# Interface edits in a nanobody against ribonuclease PH

Target, ribonuclease PH: MRPSRRAPDELRPVTLERGVVKYAEGSCLVKFGDTHVLVTATLEDRLPPWLKGQGRGWVTAEYGMLPRATSERTRREASAGKQSGRTVEIQRLIGRSLRTIINLEALGERQITVDCDVLQADGGTRTASITGAWVALADCVNWMKARNMVKANVLRDNVAAISCGIYNGTPVLDLDYAEDSEAQTDANFVMTGDGRIIEVQGTAEREPFTQDELLALMALAQKGIARLVDLQKLAVA

Starting nanobody, numbered sequentially along the chain: QLQLVESGGGLVQAGGSMRLSCAASRNVTGLVMGWHRQAPGKQRELVAKIIKDLKFYADSVKGRFTISRDNTKNTVYLQMNSLKVEDTAVYYCAAQQRGKVETYWGQGTQVTVSS

Modelled complex:
Amino acid sequence: MRPSRRAPDELRPVTLERGVVKYAEGSCLVKFGDTHVLVTATLEDRLPPWLKGQGRGWVTAEYGMLPRATSERTRREASAGKQSGRTVEIQRLIGRSLRTIINLEALGERQITVDCDVLQADGGTRTASITGAWVALADCVNWMKARNMVKANVLRDNVAAISCGIYNGTPVLDLDYAEDSEAQTDANFVMTGDGRIIEVQGTAEREPFTQDELLALMALAQKGIARLVDLQKLAVA
Amino acid sequence: QLQLVESGGGLVQAGGSMRLSCAASRNVTGLVMGWHRQAPGKQRELVAKIIKDLKFYADSVKGRFTISRDNTKNTVYLQMNSLKVEDTAVYYCAAQQRGKVETYWGQGTQVTVSS
């Protein structure tokens, strides 16, 4: 059936390990099967100038891949002196996804920077990054709460993301790279813990997909994200 | 206000088994439930936690302890097998919602493992 031999509604093995680095106030090593992303959340006292004096904070994200995250080495973007359009798109997606579930007033006049570094890429690096980023952010917020730096709840909800696609005519959840390379349709979903949609991305590679197929992909994504949200809750409790 | 009441503690010989229960005053289906323990002179430590069918165990208890829940009874269990003297502690039930620091604690139940 699918190359991974998973059931159509089956996630890859997912782990979310927090507290994995010494310095950052929050961190998570997220694994969606062989896709591994290291995420840190760093608390900073400063804000961009246009946000100062408004009694609220900010959250931003950066994203990159290690040179050997892929089967062939790629040059570091820092060595090339510029980020690719894909890198910029992904980091902006992560940032806006996280901001949808943050009470910026409760954060106060502080900034949290989330850094996502892909160690191993096997499909779904952006969705793994978003899912792990929430854990790192929650870890950072808990660090702040323990030090009485914030009074109200900073996080309104969870946020997680997952890929879906149509593989040999069947809607399937959580594509690895081999499956993504062969899929007729691929999609990415970003949803809150209560199931509201932040982002839907969908592309047909060969045949256009139908509305019914999109709804089937969305139902799979909702199921997968609910599972990821439970794993996030377990990781940060 | 959520209240948690532990039961099932007591004295047991090393190598024995014991089952702890934690009754919740209201529905806890969406919460991460867990067990912690505090030995004399030591800090409280996580033993196990559960949400739905997902479970986590501290390394010191893997293979010996099993956490489970019965949502129809709002009760969480800790089955403790192959007990060791170092498992002696006060065991506390805990409940925590996502993204919140606030933890609801029970009063604790004493478990004493004699050699």
């Amino acid at each position: 059936m699918r190359p991974s031999r998973r059931a159509p509604d089956e996630l890859r093995p997912v782990t979310l390990e927090r507290g994995v680095v010494k310095y950052a106030e929050g961190s998570c090593l997220v694994k969606f099967g062989d896709t591994h992303v290291l995420v840190t959340a760093t608390l900073e006292d400063r804000l961009p100038p246009w946000l100062k004096g408004q009694g609220r904070g900010w959250v931003t994200a950066e994203y990159g891949m290690l040179p050997r995250a892929t089967s062939e080495r790629t040059r570091r973007e820092a060595s090339a002196g510029k980020q690719s359009g894909r890198t910029v798109e992904i980091q902006r997606l992560i940032g806006r996804s996280l901001r949808t579930i943050i009470n910026l007033e409760a954060l106060g006049e502080r900034q949290i920077t989330v850094d996502c570094d892909v160690l191993q890429a096997d499909g779904g690096t952006r969705t793994a990054s978003i899912t792990g980023a929430w854990v790192a952010l929650a870890d950072c917020v808990n660090w702040m709460k323990a030090r009485n730096m914030v009074k109200a709840n900073v996080l309104r909800d969870n946020v997680a993301a997952i890929s879906c696609g149509i593989y040999n005519g069947t809607p399937v959840l959580d594509l690895d790279y081999a499956e993504d390379s062969e899929a007729q349709t691929d999609a990415n979903f970003v949803m809150t813990g209560d199931g509201r949609i932040i982002e839907v991305q969908g592309t047909a590679e060969r045949e256009p997909f139908t509305q019914d197929e999109l709804l089937a992909l969305m139902a799979l994504a909702q199921k997968g994200i609910a599972r990821l949200v439970d794993l996030q809750k377990l990781a940060v409790a | 206000q959520l209240q948690l009441v532990e039961s099932g503690g007591g004295l047991v010989q090393a190598g024995g088994s014991m089952r702890l229960s934690c009754a919740a005053s209201r529905n806890v289906t969406g919460l991460v439930m867990g067990w912690h323990r505090q030995a004399p002179g030591k800090q409280r430590e996580l033993v196990a936690k559960i949400i739905k069918d997902l479970k986590f165990y501290a390394d010191s208890v893997k293979g010996r302890f099993t956490i489970s829940r019965d949502n129809t009874k709002n009760t969480v269990y800790l089955q403790m097998n192959s007990l060791k003297v170092e498992d002696t502690a006060v065991y506390y039930c805990a409940a925590q919602q996502r993204g919140k620091v606030e933890t609801y604690w029970g009063q604790g139940t004493q478990v004493t493992v004699s050699s």

Every structure and effect described here is a computed prediction, and none is confirmed by experiment.

Mutant 1. K52D, in CDR2, gives weaker predicted binding than the starting nanobody, which remains the current lead. The edit replaces a long, positive side chain with a short, negative one. Neither nanobody is placed reliably on the target, so contacts cannot explain the loss.

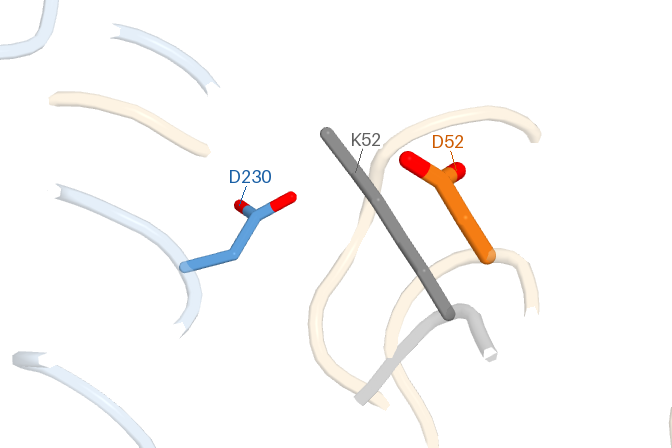
K52D is shown near target Asp230, with the old side chain in gray, the new one in orange and the target in blue. Dashes in these pictures mark polar contacts in a single prediction; some don't hold up in repeat predictions, and the text doesn't count them.

Mutant 2. D53Q also weakens predicted binding and is set aside. Glutamine keeps this CDR2 position polar but removes its negative charge. The binding mode is still uncertain, so no particular interaction accounts for the result.

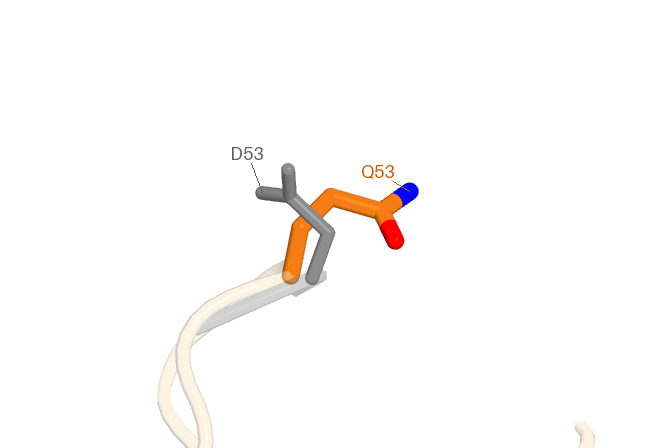
D53Q is shown with the old binder laid onto the new pose and no target residue close enough to draw.

Mutant 3. With L54F in CDR2 and K100A in CDR3, predicted binding is weaker, and neither edit is kept. One introduces an aromatic ring and the other removes a positive charge. Their effects cannot be separated here, and there is no dependable complex to interpret.

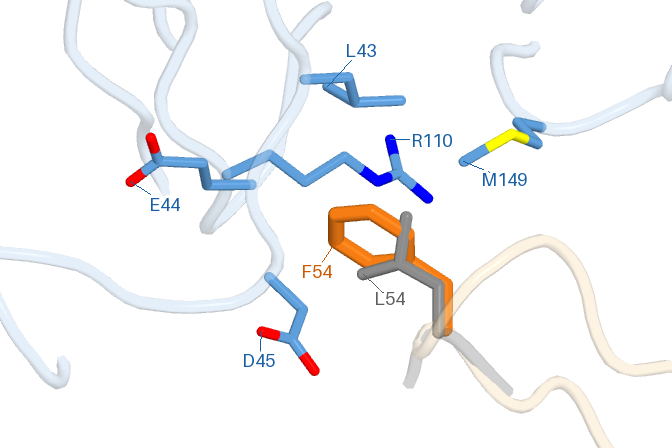
L54F is shown with target Leu43, Glu44, Asp45, Arg110 and Met149, the old binder laid onto the new pose.

Mutant 4. The CDR2 pair I51Q and D53E lowers predicted binding and is dropped. A branched hydrophobic residue becomes polar, while an acidic one lengthens by a carbon. The nanobody's placement remains unresolved, leaving the cause open.

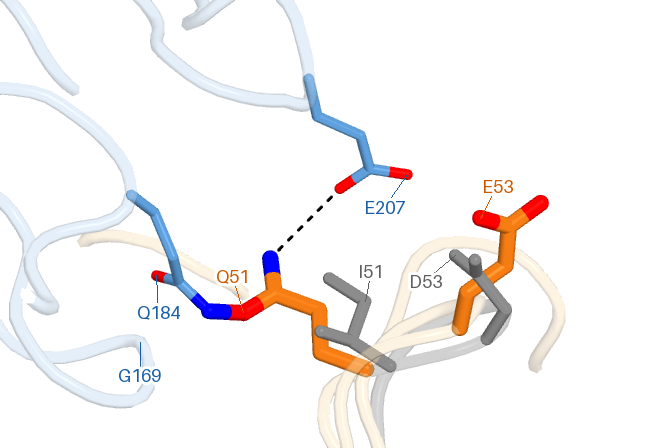
I51Q and D53E are shown with target Gly169, Gln184 and Glu207, the old binder laid onto the new pose.

Mutant 5. L54F alone makes predicted binding weaker, so the starting sequence is still the current lead. Phenylalanine is therefore unfavorable even without K100A. Its rigid ring may fit less well than leucine, although there are no trustworthy contacts to support this.

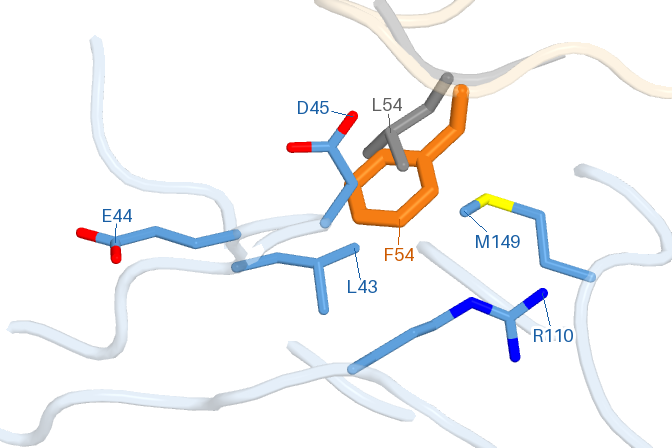
The single edit L54F is shown with target Leu43, Glu44, Asp45, Arg110 and Met149, the old binder laid onto the new pose.

Mutant 6. G99L, in CDR3, makes predicted binding far stronger, and this mutant becomes the current lead. The nanobody now takes up a well-defined position, with its Leu99 resting against target Trp134, Arg156 and Asp157. Leucine probably supplies nonpolar surface that glycine lacks, suited to the tryptophan ring and the carbon portions of the charged residues. It may also make the loop less flexible.

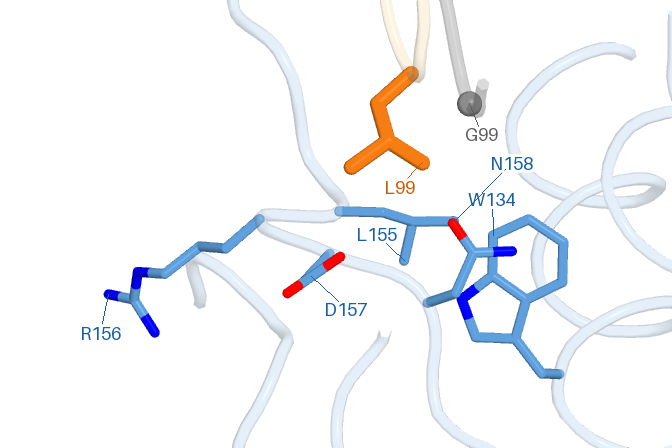
G99L is shown among target Trp134, Leu155, Arg156, Asp157 and Asn158.

Mutant 7. Combining I51H with L99T leaves predicted binding far weaker, and both are discarded. In the current lead, binder Ile51 lies against Asp230, Lys233 and Leu234 of a target helix, while binder Leu99 meets target Trp134, Arg156 and Asp157. With both made more polar, the nanobody no longer has a reliable placement. Lost hydrophobic packing is a likely cause, but the share of each edit is unknown.

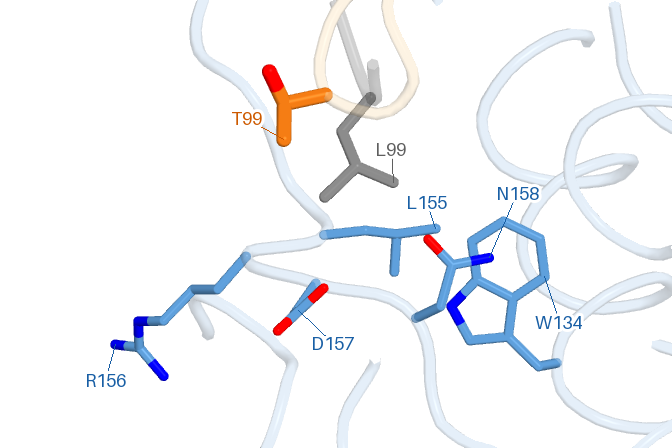
L99T is shown with target Trp134 and Leu155 through Asn158, the mutant laid onto the earlier design's pose.

Mutant 8. K55T and F56A, both in CDR2, strengthen predicted binding and are carried forward. Local contacts change little: binder position 55 still only grazes target Leu234, and Ala56 sits against that leucine as Phe56 did. Elsewhere, binder Arg98 is no longer close to target Lys233. Relief of repulsion between these positive charges may contribute, though neither edit can be credited alone.

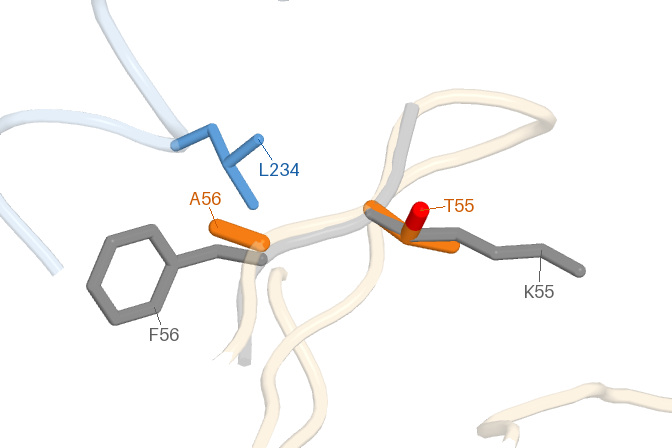
F56A and K55T are shown beside target Leu234.

Mutant 9. L54A together with L99V gives weaker predicted binding, so the current lead stands. Binder Leu54 fits against target Arg227, Asp230 and Leu231, whereas alanine only brushes Arg227, Leu231 and Leu234. Binder Leu99 reaches target Leu155, Arg156 and Asp157, of which valine retains just Asp157. Binder Arg98 also returns to the vicinity of target Lys233. The shorter side chains appear to leave the surface less well filled.

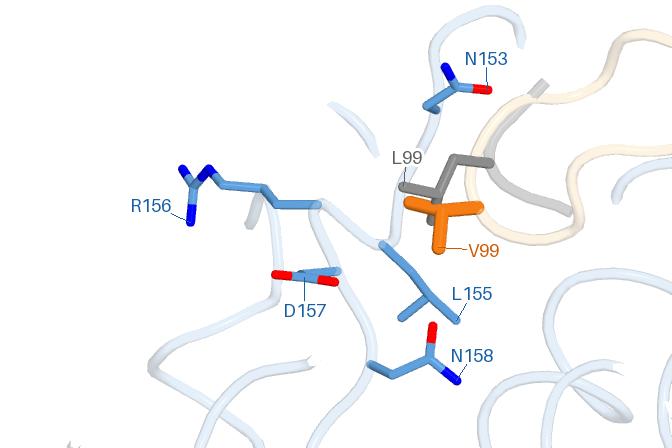
L99V is shown with target Asn153 and Leu155 through Asn158.

Mutant 10. With the CDR3 edits Q97D and V101L, predicted binding is much stronger, and both enter the current lead. Binder position 97 has no persistent target contact before or after, and position 101 leans on target Lys145 in both cases. The contacts thus do not explain the gain. Leucine might cover the lysine's carbon chain better, or aspartate might influence the loop's shape or charge.

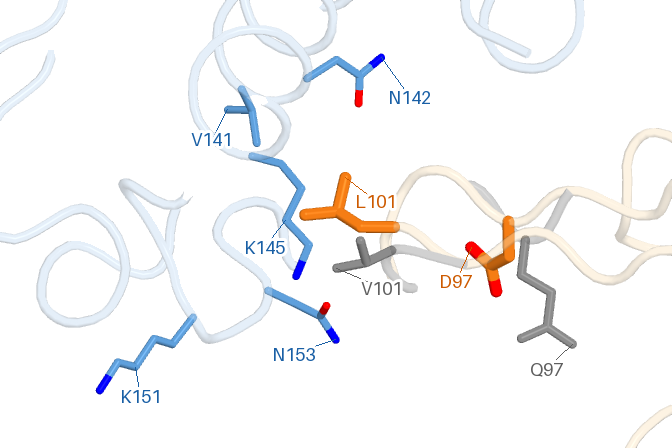
V101L and Q97D are shown with target Val141, Asn142, Lys145, Lys151 and Asn153.

Mutant 11. K52R leaves predicted binding essentially unchanged and is not adopted. Lysine and arginine each lie against target Asp230 and form a salt bridge with it, suggesting that either positive side chain serves. The earlier loss with K52D fits this reading, although it arises in a nanobody without a settled position.

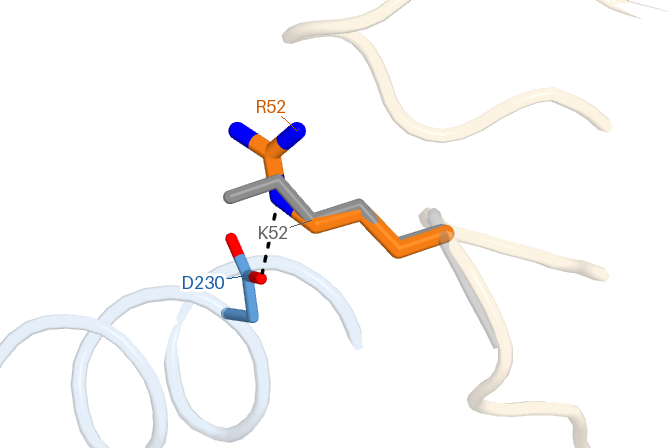
K52R is shown next to target Asp230.

Mutant 12. R98V, in CDR3, yields stronger predicted binding and joins the current lead. Binder Arg98 contacts target Val236 and hydrogen bonds to its backbone. Valine gives up that bond but nestles against target Lys233, Val236 and Ala237, while binder Leu99 loses contact with target Leu155. A compact, neutral side chain probably suits this helix end, with its nonpolar groups and nearby lysine, better than a long, positive one.

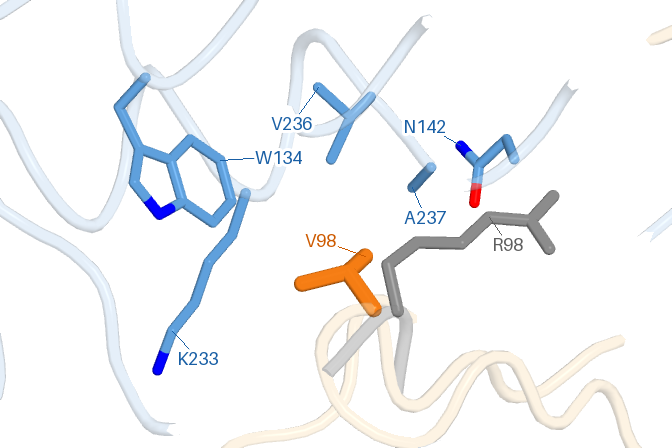
R98V is shown with target Trp134, Asn142, Lys233, Val236 and Ala237.

Mutant 13. V32K in CDR1 and D53L in CDR2 weaken predicted binding and are not retained. Binder Val32 sits against target Lys233, Leu234 and Ala237. Lysine keeps only the Leu234 packing, although it hydrogen bonds to the backbone of target Lys233, Leu234 and Val236. Binder Leu53 loses the aspartate's salt bridge to target Arg227 and finds no lasting partner. Binder Lys49, Ile51 and Leu54 also lose interactions with target Ala237, Asp230 and Arg227, respectively. New contacts from binder Gln96, Lys100 and Leu101 apparently fail to offset the disturbance to CDR2.

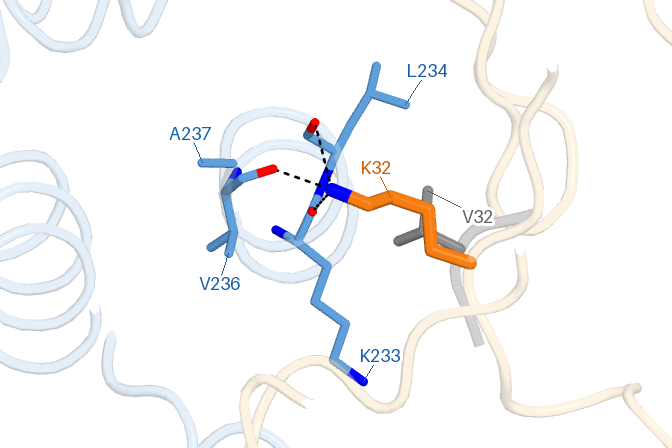
V32K is shown with target Lys233, Leu234, Val236 and Ala237.

Mutant 14. After I51L, predicted binding is about the same, and the current lead keeps isoleucine. Leucine preserves the contacts with target Asp230 and Lys233 but not the one with Leu234. This CDR2 position seems to tolerate different branching when size and hydrophobicity are conserved.

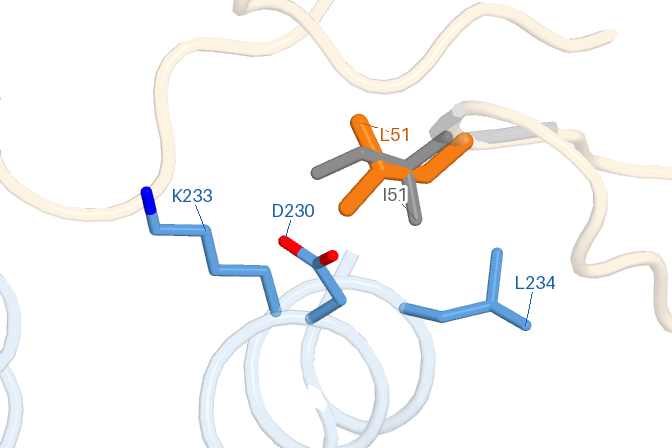
I51L is shown with target Asp230, Lys233 and Leu234.

Mutant 15. A56G with L101Q makes no appreciable difference to predicted binding, and neither is kept. Binder Ala56 by now only skims target Leu234, as does glycine. Binder Gln101 maintains leucine's packing against target Lys145, adding a hydrogen bond to target Asn142 and another from its own backbone to Lys145. The cost of taking polar groups out of water may cancel the benefit of these bonds.

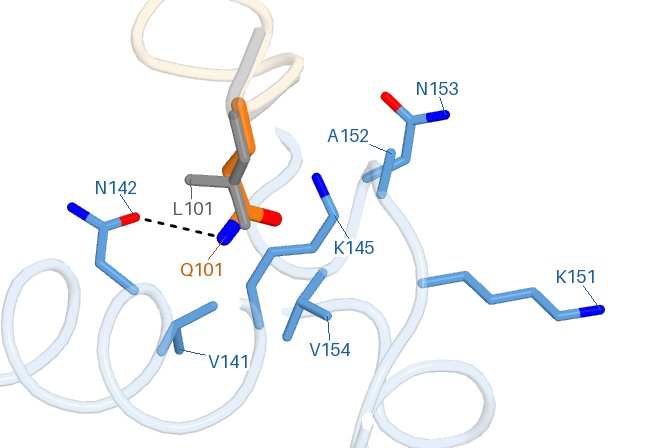
L101Q is shown with target Val141, Asn142, Lys145 and Lys151 through Val154.

Mutant 16. A56E and Q96Y leave predicted binding level with the current lead, which is retained. Binder Glu56 stays at the margin of target Leu234, and Tyr96 in CDR3 rests against target Ala237 as glutamine does. Binder Lys100 gains a backbone hydrogen bond to target Lys145, and binder Leu101 adds contacts with target Val141 and Asn142, but these bring no evident net benefit.

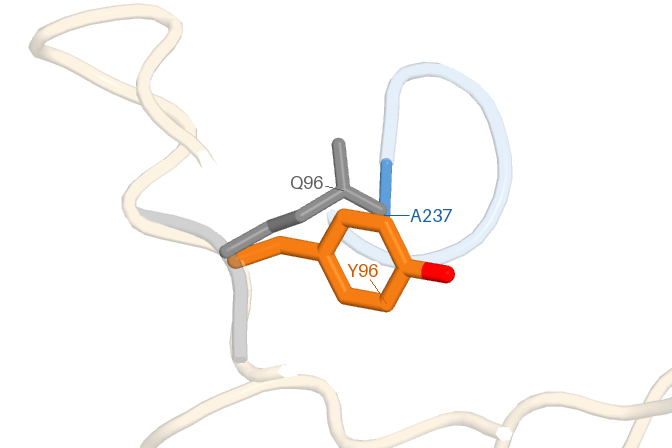
Q96Y is shown beside target Ala237.

The best design overall is mutant 12, which carries K55T, F56A, Q97D, R98V, G99L and V101L. Its predicted binding is far stronger than that of the starting nanobody, and its interface is modelled with confidence.

Final nanobody: QLQLVESGGGLVQAGGSMRLSCAASRNVTGLVMGWHRQAPGKQRELVAKIIKDLTAYADSVKGRFTISRDNTKNTVYLQMNSLKVEDTAVYYCAAQDVLKLETYWGQGTQVTVSS

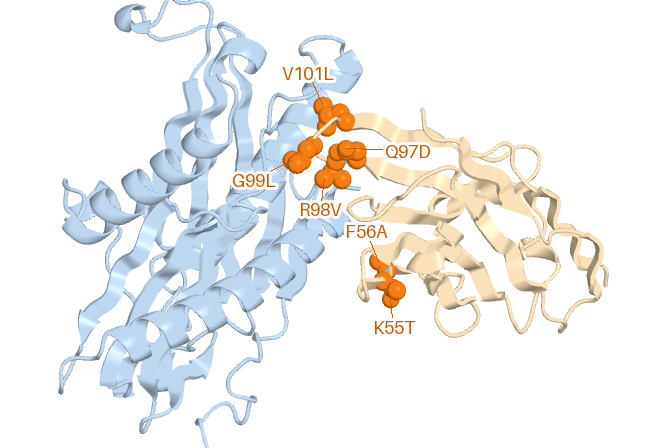
The whole final complex is shown with the target in pale blue, the binder in pale orange and the side chains that differ from the start as orange spheres.

Against this target, the predictions favor a binder that covers the helix running from Arg227 to Val236 with aliphatic side chains, here Val32, Ile51, Leu54 and Val98. Complementary charges accompany this packing: lysine or arginine at binder position 52 pairs with target Asp230, and binder Asp53 pairs with target Arg227. At the helix end, binder Lys49 hydrogen bonds to the backbone of target Leu234 and Ala237, and binder Gln96 contacts Ala237. In CDR3, the clearest preference is for leucine at position 99, against the target loop around Asp157. Binder position 101 meets target Lys145, where leucine or glutamine appears suitable, while the peripheral position 56 seems permissive.

The predictions disfavor an acid at binder position 52, loss of the acid at 53, phenylalanine at 54, arginine at 98 and glycine at 99. On the evidence of paired edits, they also disfavor polar replacements at 51 and 99 and shorter side chains at 54 and 99. Extra hydrogen bonds do not reliably strengthen predicted binding.